# A nanobody against an HTH merR-type domain

The target is an HTH merR-type domain-containing protein from Actinomycetota.

Target sequence: MTMTVSEAAEQVGLTTYTLRWYEQEGLVEPVGRDSAGRRRYTQQDLDWLILLTRLRRTGMPVRDMRQYAELAREGDSTLAARRQIFEAHRDRVRSRIAELEEDLKVLNYKIEVYGKMEQELC

Starting nanobody, numbered sequentially along its chain: EVQLVESGGGLVQPGGSLTLSCAASGFNSEVDSLAWYRQAPGKKRELVAFINFLGRTNYMDSVKGRFTISRDNAKNSVYLQMNSLRAEDTAVYYCAAYNILLGRYSWGQGTLVTVSS

Co-folded model of the target and the binder:
Amino acid sequence: MTMTVSEAAEQVGLTTYTLRWYEQEGLVEPVGRDSAGRRRYTQQDLDWLILLTRLRRTGMPVRDMRQYAELAREGDSTLAARRQIFEAHRDRVRSRIAELEEDLKVLNYKIEVYGKMEQELC
Amino acid sequence: EVQLVESGGGLVQPGGSLTLSCAASGFNSEVDSLAWYRQAPGKKRELVAFINFLGRTNYMDSVKGRFTISRDNAKNSVYLQMNSLRAEDTAVYYCAAYNILLGRYSWGQGTLVTVSS
């Protein structure tokens, strides 16, 4: 049970451009090809793409994603190193969330001020 | 680690229906994707249906429109509704869980489905 690049992109919510970019950057192993030379994605390939996409959406630098992918290909001997990459990224994501929450407080206050100004002008 | 327990297999007549269930148990619920595989005597084990952690499904061509895979994330369970059963559906059905971080499957013991008049 395998999929074309177009089917895989649809299932994971990506463009075919992004899938090919992942391949060019070494973030995925070369996918299998059928007898006509077309890319064939397995369900396991899709799970990997979903993981990469979540790491990218949360702001993981491409260099760190590449390092993670290289470590994953080395097998069980790198589990601790891979965990450390995720721990560092988790901390960065937590910090960014805290910053956004503070920015939201400022935005909410400004919205309240504009609402009062509108009432006063009427 | 992850323990998978299938149930619901049995003997059914052609055209009949069965529901298979699989519970993933264990305190490390690291199930990223769940699948049903089957193996008939003398044949290779084959992927029947797959459901990822986002709920997207995929089926082998011969079961499309007859089988439905679903999951209950709260219970870490997967189900296979099998309708319009045929003799060629006779096999041992295995529940499988894929762990993306380890790149490995965990397998259940299997449950026998026999479709016979």

All structures and outcomes here are computed predictions, so experiments might show something different.

## The binder's CDR3 and CDR2 loops

Q: The first step is G103R, at a CDR3 glycine with no steady target contact. Is predicted binding better, worse or the same?

A: Better, and this becomes the working design. R103 forms a salt bridge with target E29 and rests against target A72, while binder L101 gains contact with target L51. The long, positive side chain probably helps by reaching an acid that glycine cannot.

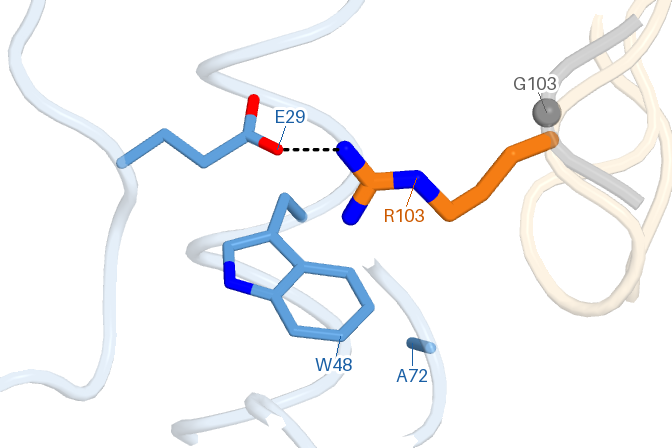
G103R beside target E29, W48 and A72, with the old residue gray, the new one orange and the target's residues blue. Throughout, dashed lines are the polar contacts of just the one model drawn; the text follows the consensus of the predictions, so the two can differ.

Q: In CDR2, N58 lies against target M1 and Q43. True or false: N58E is predicted to bind less tightly than the working design.

A: True, by a wide margin, so N58 stays. No reliable bound arrangement emerges, which leaves the cause uncertain, though negative charge may be unwelcome here.

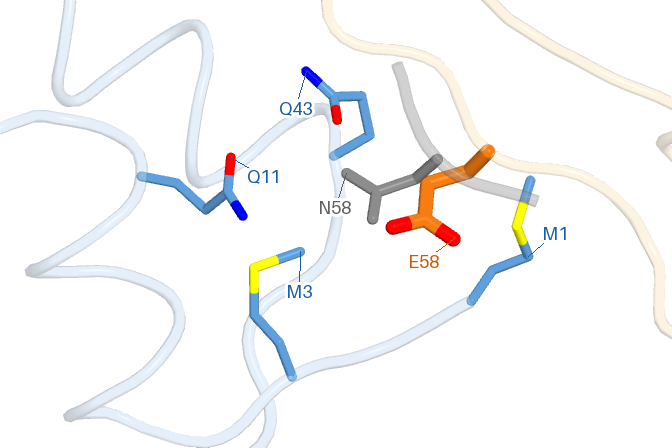
N58E near target M1, M3, Q11 and Q43.

Q: I100 in CDR3 sits against D47, W48 and L51 on a target helix. Would you keep I100N or drop it?

A: Drop it; predicted binding suffers badly, and the binder cannot be placed with confidence. A polar amide is probably a poor partner for tryptophan and leucine.

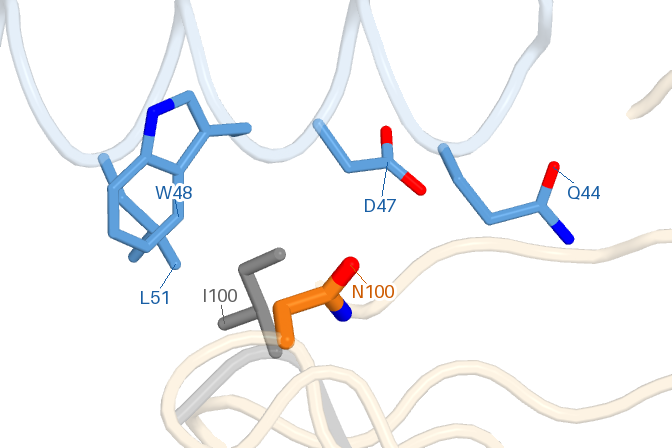
I100N with target Q44, D47, W48 and L51.

Q: Binder R103 pairs with target E29 and touches A72. Does R103H reduce predicted affinity?

A: Yes, sharply, so arginine remains. No convincing complex is modelled. Histidine is shorter and mostly uncharged, so it presumably cannot maintain the salt bridge.

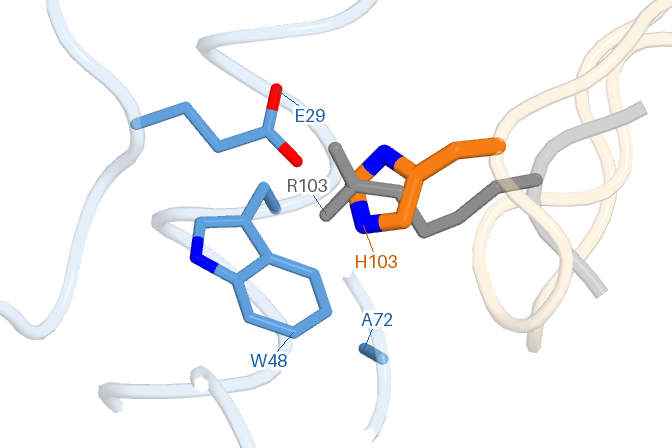
R103H beside target E29, W48 and A72.

Q: L101 in CDR3 nestles against target L51 and F86, and its backbone hydrogen-bonds to target R82. Is complex formation predicted to be favored or disfavored by L101I?

A: Strongly disfavored, so leucine stays. The modelled placement becomes unreliable. Isoleucine is just as greasy but branches nearer the backbone, which suggests a problem of shape.

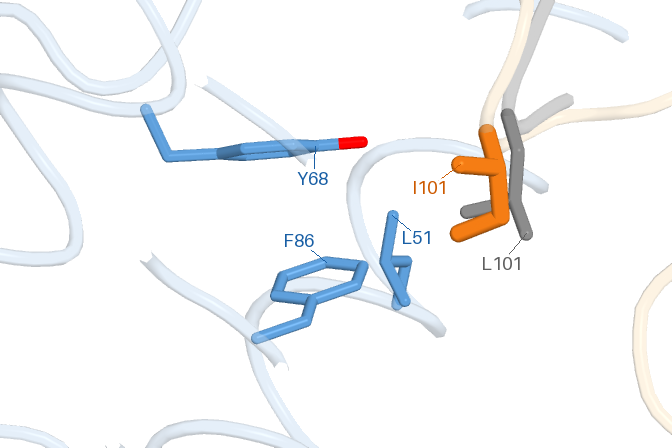
L101I among target L51, Y68 and F86.

Q: I100V shortens the binder side chain facing target D47, W48 and L51. Would it be worth keeping?

A: Yes, predicted binding improves, and V100 joins the working design. Valine keeps the same partners. Binder E30 gains a backbone hydrogen bond to target R54, and binder Y98 and Y105 settle against target D47 and Q44 respectively, though binder N58 leaves target Q43. The smaller side chain may let its neighbors seat more closely.

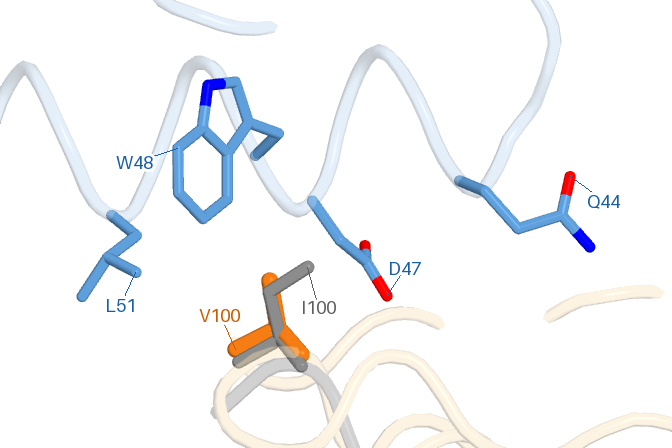
I100V with target Q44, D47, W48 and L51.

## CDR3 from V100 to R104

Q: Binder R104 forms a salt bridge with D76 in a target loop. Is R104F predicted to bind better than the working design, worse or the same?

A: Far worse, and it is set aside. No trustworthy complex emerges, plausibly because phenylalanine offers the aspartate no opposite charge.

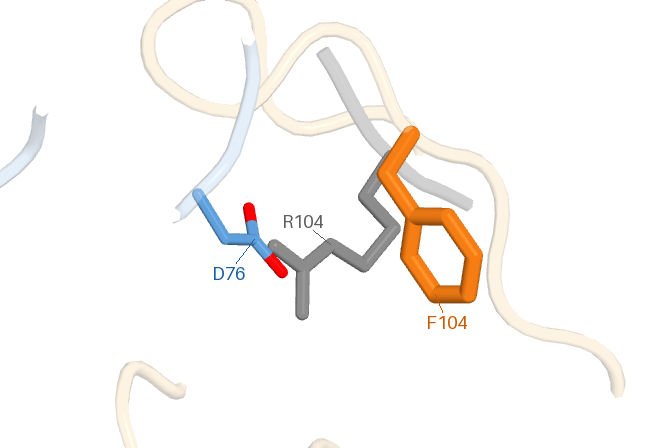
R104F beside target D76.

Q: V100W puts a large ring system where the binder's valine meets target D47, W48 and L51. True or false: predicted binding weakens.

A: True, and greatly, so valine stays. The variant has no dependable placement; tryptophan is probably too bulky for this space.

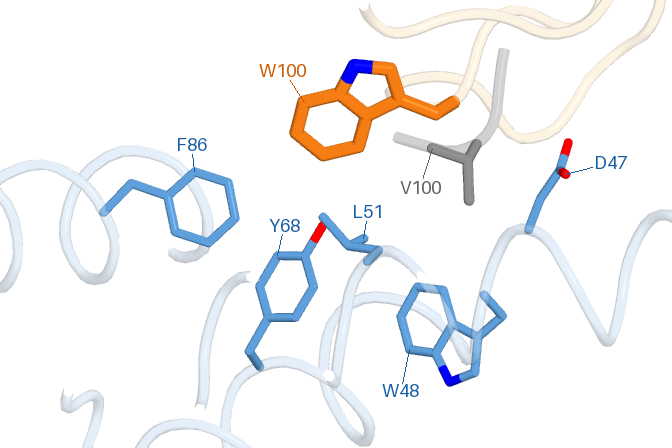
V100W laid onto the earlier design's pose, with target D47, W48, L51, Y68 and F86.

Q: R104Y exchanges the binder arginine paired with target D76 for a ring that can hydrogen-bond. Keep it or drop it?

A: Drop it; predicted binding falls steeply. Y104 makes no lasting target contact. Binder N52 gains contact with target I50, but binder E30 loses its backbone bond to target R54, and binder Y105 its packing against target Q44. A hydroxyl apparently cannot substitute for the charge.

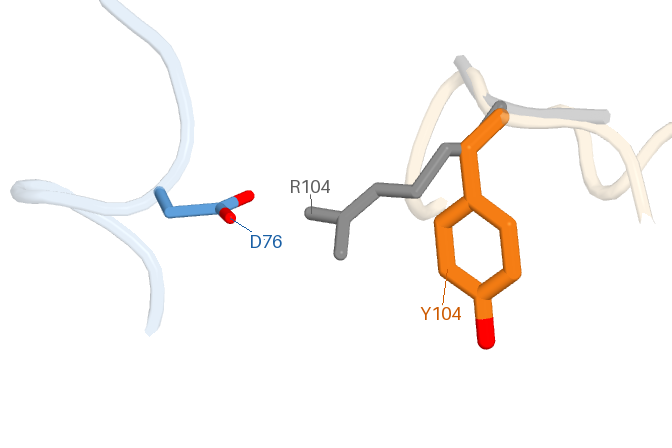
R104Y beside target D76.

Q: Does R104K, at that same binder position opposite target D76, reduce predicted affinity?

A: No, it stays about level, and the working design retains R104. Lysine preserves the salt bridge, while binder N58 regains target Q43 and binder E30 loses its backbone bond to target R54. Positive charge seems to be what this position needs.

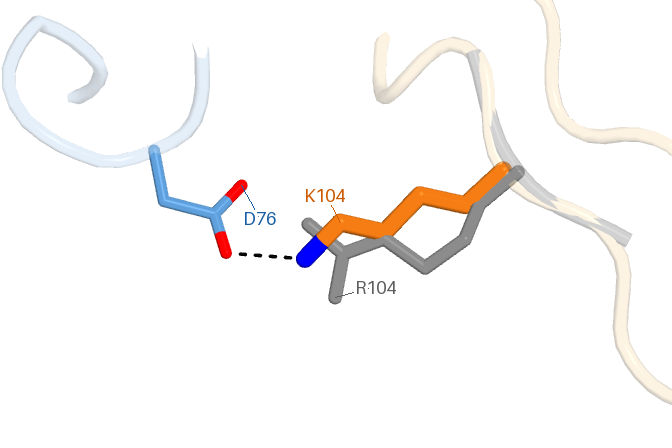
R104K beside target D76.

Q: L101M alters the binder leucine that touches target L51 and F86 and bonds through its backbone to R82. Is modelled complex formation favored or disfavored?

A: Neither, so L101 remains. Methionine keeps target F86 and the R82 bond but loses L51, and binder N58 picks up target Q43. A flexible, nonpolar chain may adapt where isoleucine cannot.

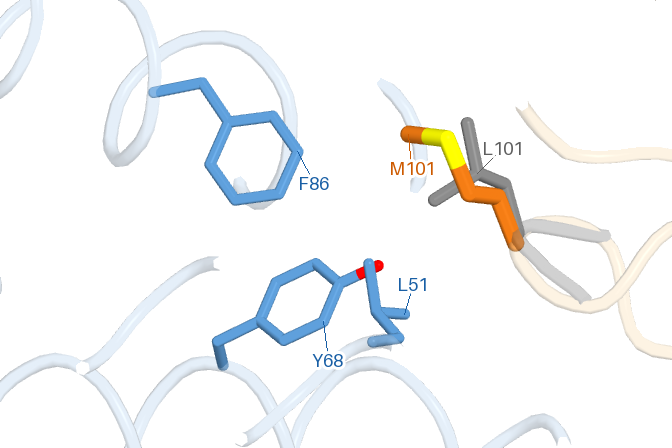
L101M among target L51, Y68 and F86.

Q: Binder L102 only grazes target L79. Would L102V be worth adopting?

A: Not especially; predicted binding hardly changes, and L102 stays. Valine brushes L79 just as lightly, so neither side chain seems to contribute much.

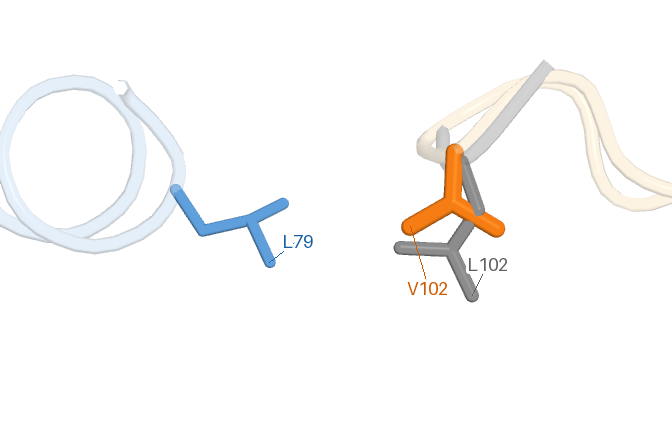
L102V near target L79.

Q: L101D places an acid where the binder's leucine meets target L51 and F86. Is predicted binding better, worse or the same?

A: Much worse, so it is dropped. D101 keeps the backbone bond to target R82 and hydrogen-bonds to target Y68, but gives up L51 and F86. Elsewhere some packing is gained, while binder E30 loses its bond to target R54 and binder F53 leaves target D47. The new hydrogen bond probably cannot repay the cost of putting a charge in greasy surroundings.

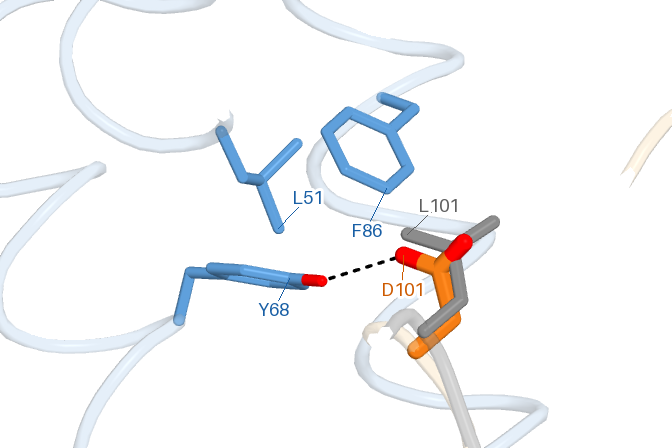
L101D among target L51, Y68 and F86.

## Around target Q43, Q44 and the N-terminus

Q: Y98 in CDR3 lies against target Q44 and D47. True or false: Y98K loosens predicted binding.

A: True, severely, so Y98 stays. Although lysine could in principle pair with D47, no credible complex results. The ring's broad surface may matter more than charge.

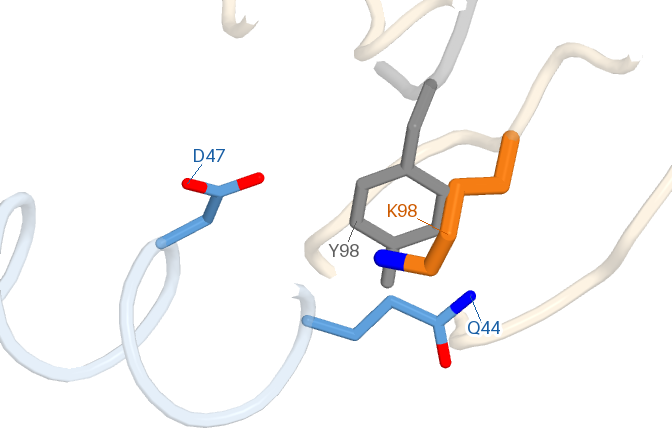
Y98K with target Q44 and D47.

Q: N58 in CDR2 now rests on target M1. Would you keep or drop N58D?

A: Drop it; predicted binding suffers. D58 only skims target M1 and Q43. Aspartate is close to asparagine in shape, so this step and N58E together suggest that negative charge is the trouble.

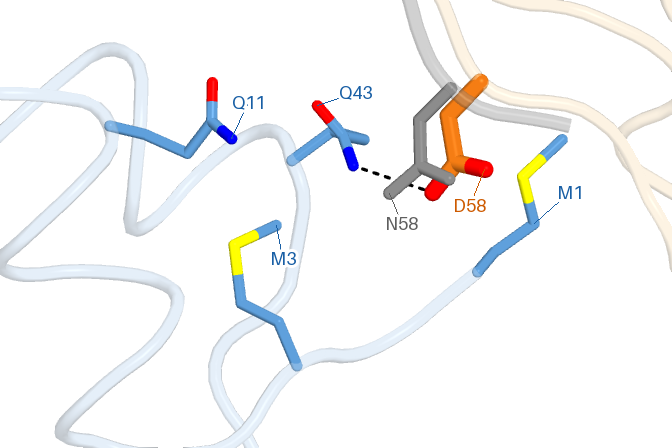
N58D near target M1, M3, Q11 and Q43.

Q: Y98D removes the binder ring that covers target Q44 and D47. Does it reduce predicted affinity?

A: Yes, heavily, and tyrosine is retained. The binder's placement becomes uncertain. Aspartate likely forfeits the ring's packing and may also repel target D47.

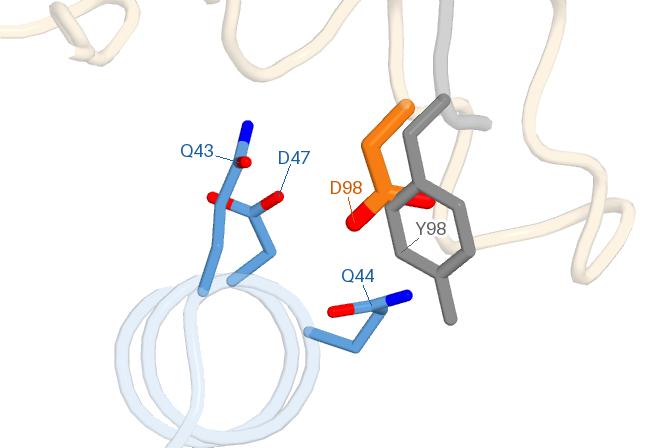
Y98D with target Q43, Q44 and D47.

## The target helix from D47 to R54

Q: F53 in CDR2 presses on target D47, I50 and R54. Is complex formation expected to be favored or disfavored by F53L?

A: Favored, and L53 enters the working design. It still touches target D47 and I50, and adds backbone hydrogen bonds to D47 and R54. Binder S33 gains a hydrogen bond to target Q43 and binder F50 reaches target M3 and L46, though binder R56 loses its bond to the backbone of target Q11. The smaller leucine may let the loop approach the helix.

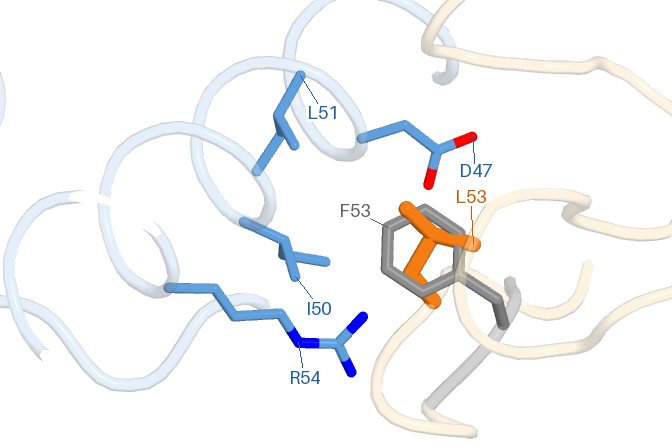
F53L against target D47, I50, L51 and R54.

Q: Next door, binder L54 contacts target V12 and I50. Would L54M be worth keeping?

A: Not particularly; predicted binding is about the same, so L54 remains. Methionine covers the same residues, and binder R56 recovers its bond to target Q11. Either nonpolar chain appears adequate.

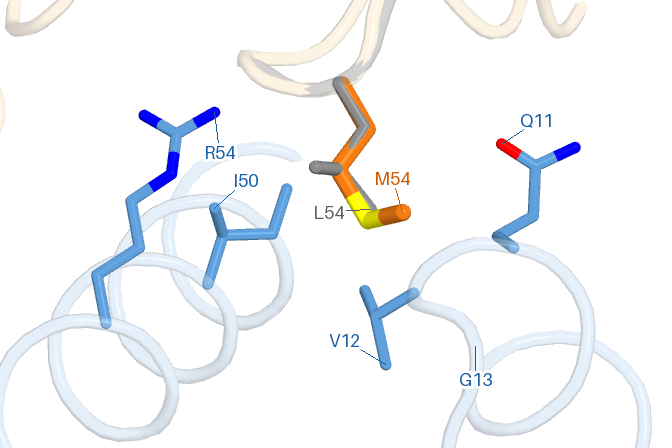
L54M near target Q11, V12, G13, I50 and R54.

Q: V100L lengthens the CDR3 side chain lying against target D47, W48 and L51. Is predicted binding better, worse or the same?

A: Far worse, so V100 stays. L100 touches the same residues, so its own contacts do not explain the loss. However, binder L101 comes away from target L51 and F86, suggesting that leucine's more distant branch displaces its neighbor.

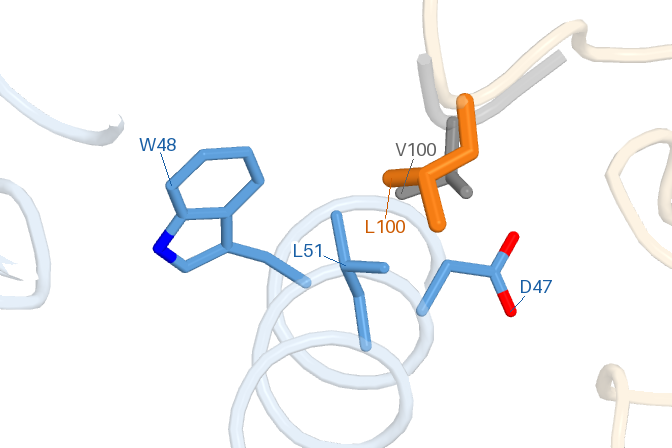
V100L with target D47, W48 and L51.

## The whole interface

The best design of the series carries the replacements G103R+I100V+F53L. It is predicted to bind far better than the start, with a confidently modelled interface.

Final sequence: EVQLVESGGGLVQPGGSLTLSCAASGFNSEVDSLAWYRQAPGKKRELVAFINLLGRTNYMDSVKGRFTISRDNAKNSVYLQMNSLRAEDTAVYYCAAYNVLLRRYSWGQGTLVTVSS

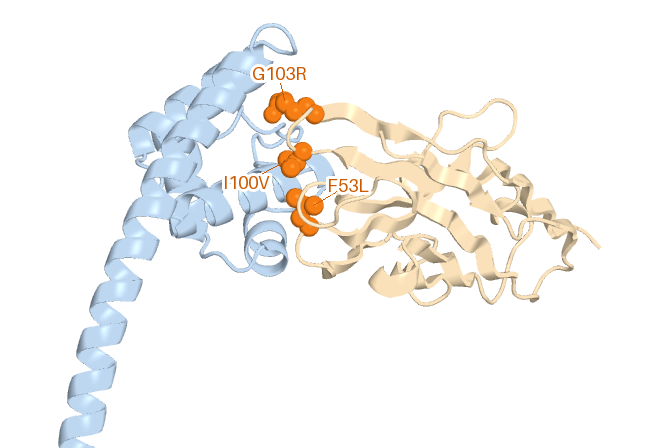
The final complex, with the target pale blue, the binder pale orange and the side chains that differ from the start as orange spheres.

Against this target, the predictions favor a closely fitted nonpolar center in CDR3. Binder position 100, facing target D47, W48 and L51, prefers a compact side chain branched near the backbone: valine leads isoleucine, while leucine, tryptophan and asparagine fare badly. Position 101 takes leucine or methionine against target F86, but not isoleucine or aspartate.

Beside that center, they favor positive charges facing the target's loop acids: arginine at binder position 103 for E29, and arginine or lysine at 104 for D76. Histidine at 103 and aromatic rings at 104 are best avoided. Position 98 does far better with tyrosine against target Q44 and D47 than with either charge.

In CDR2, the predictions favor leucine over phenylalanine at 53, along the target helix, and asparagine over an acid at 58. Binder positions 54 and 102 tolerate the modest nonpolar replacements tried.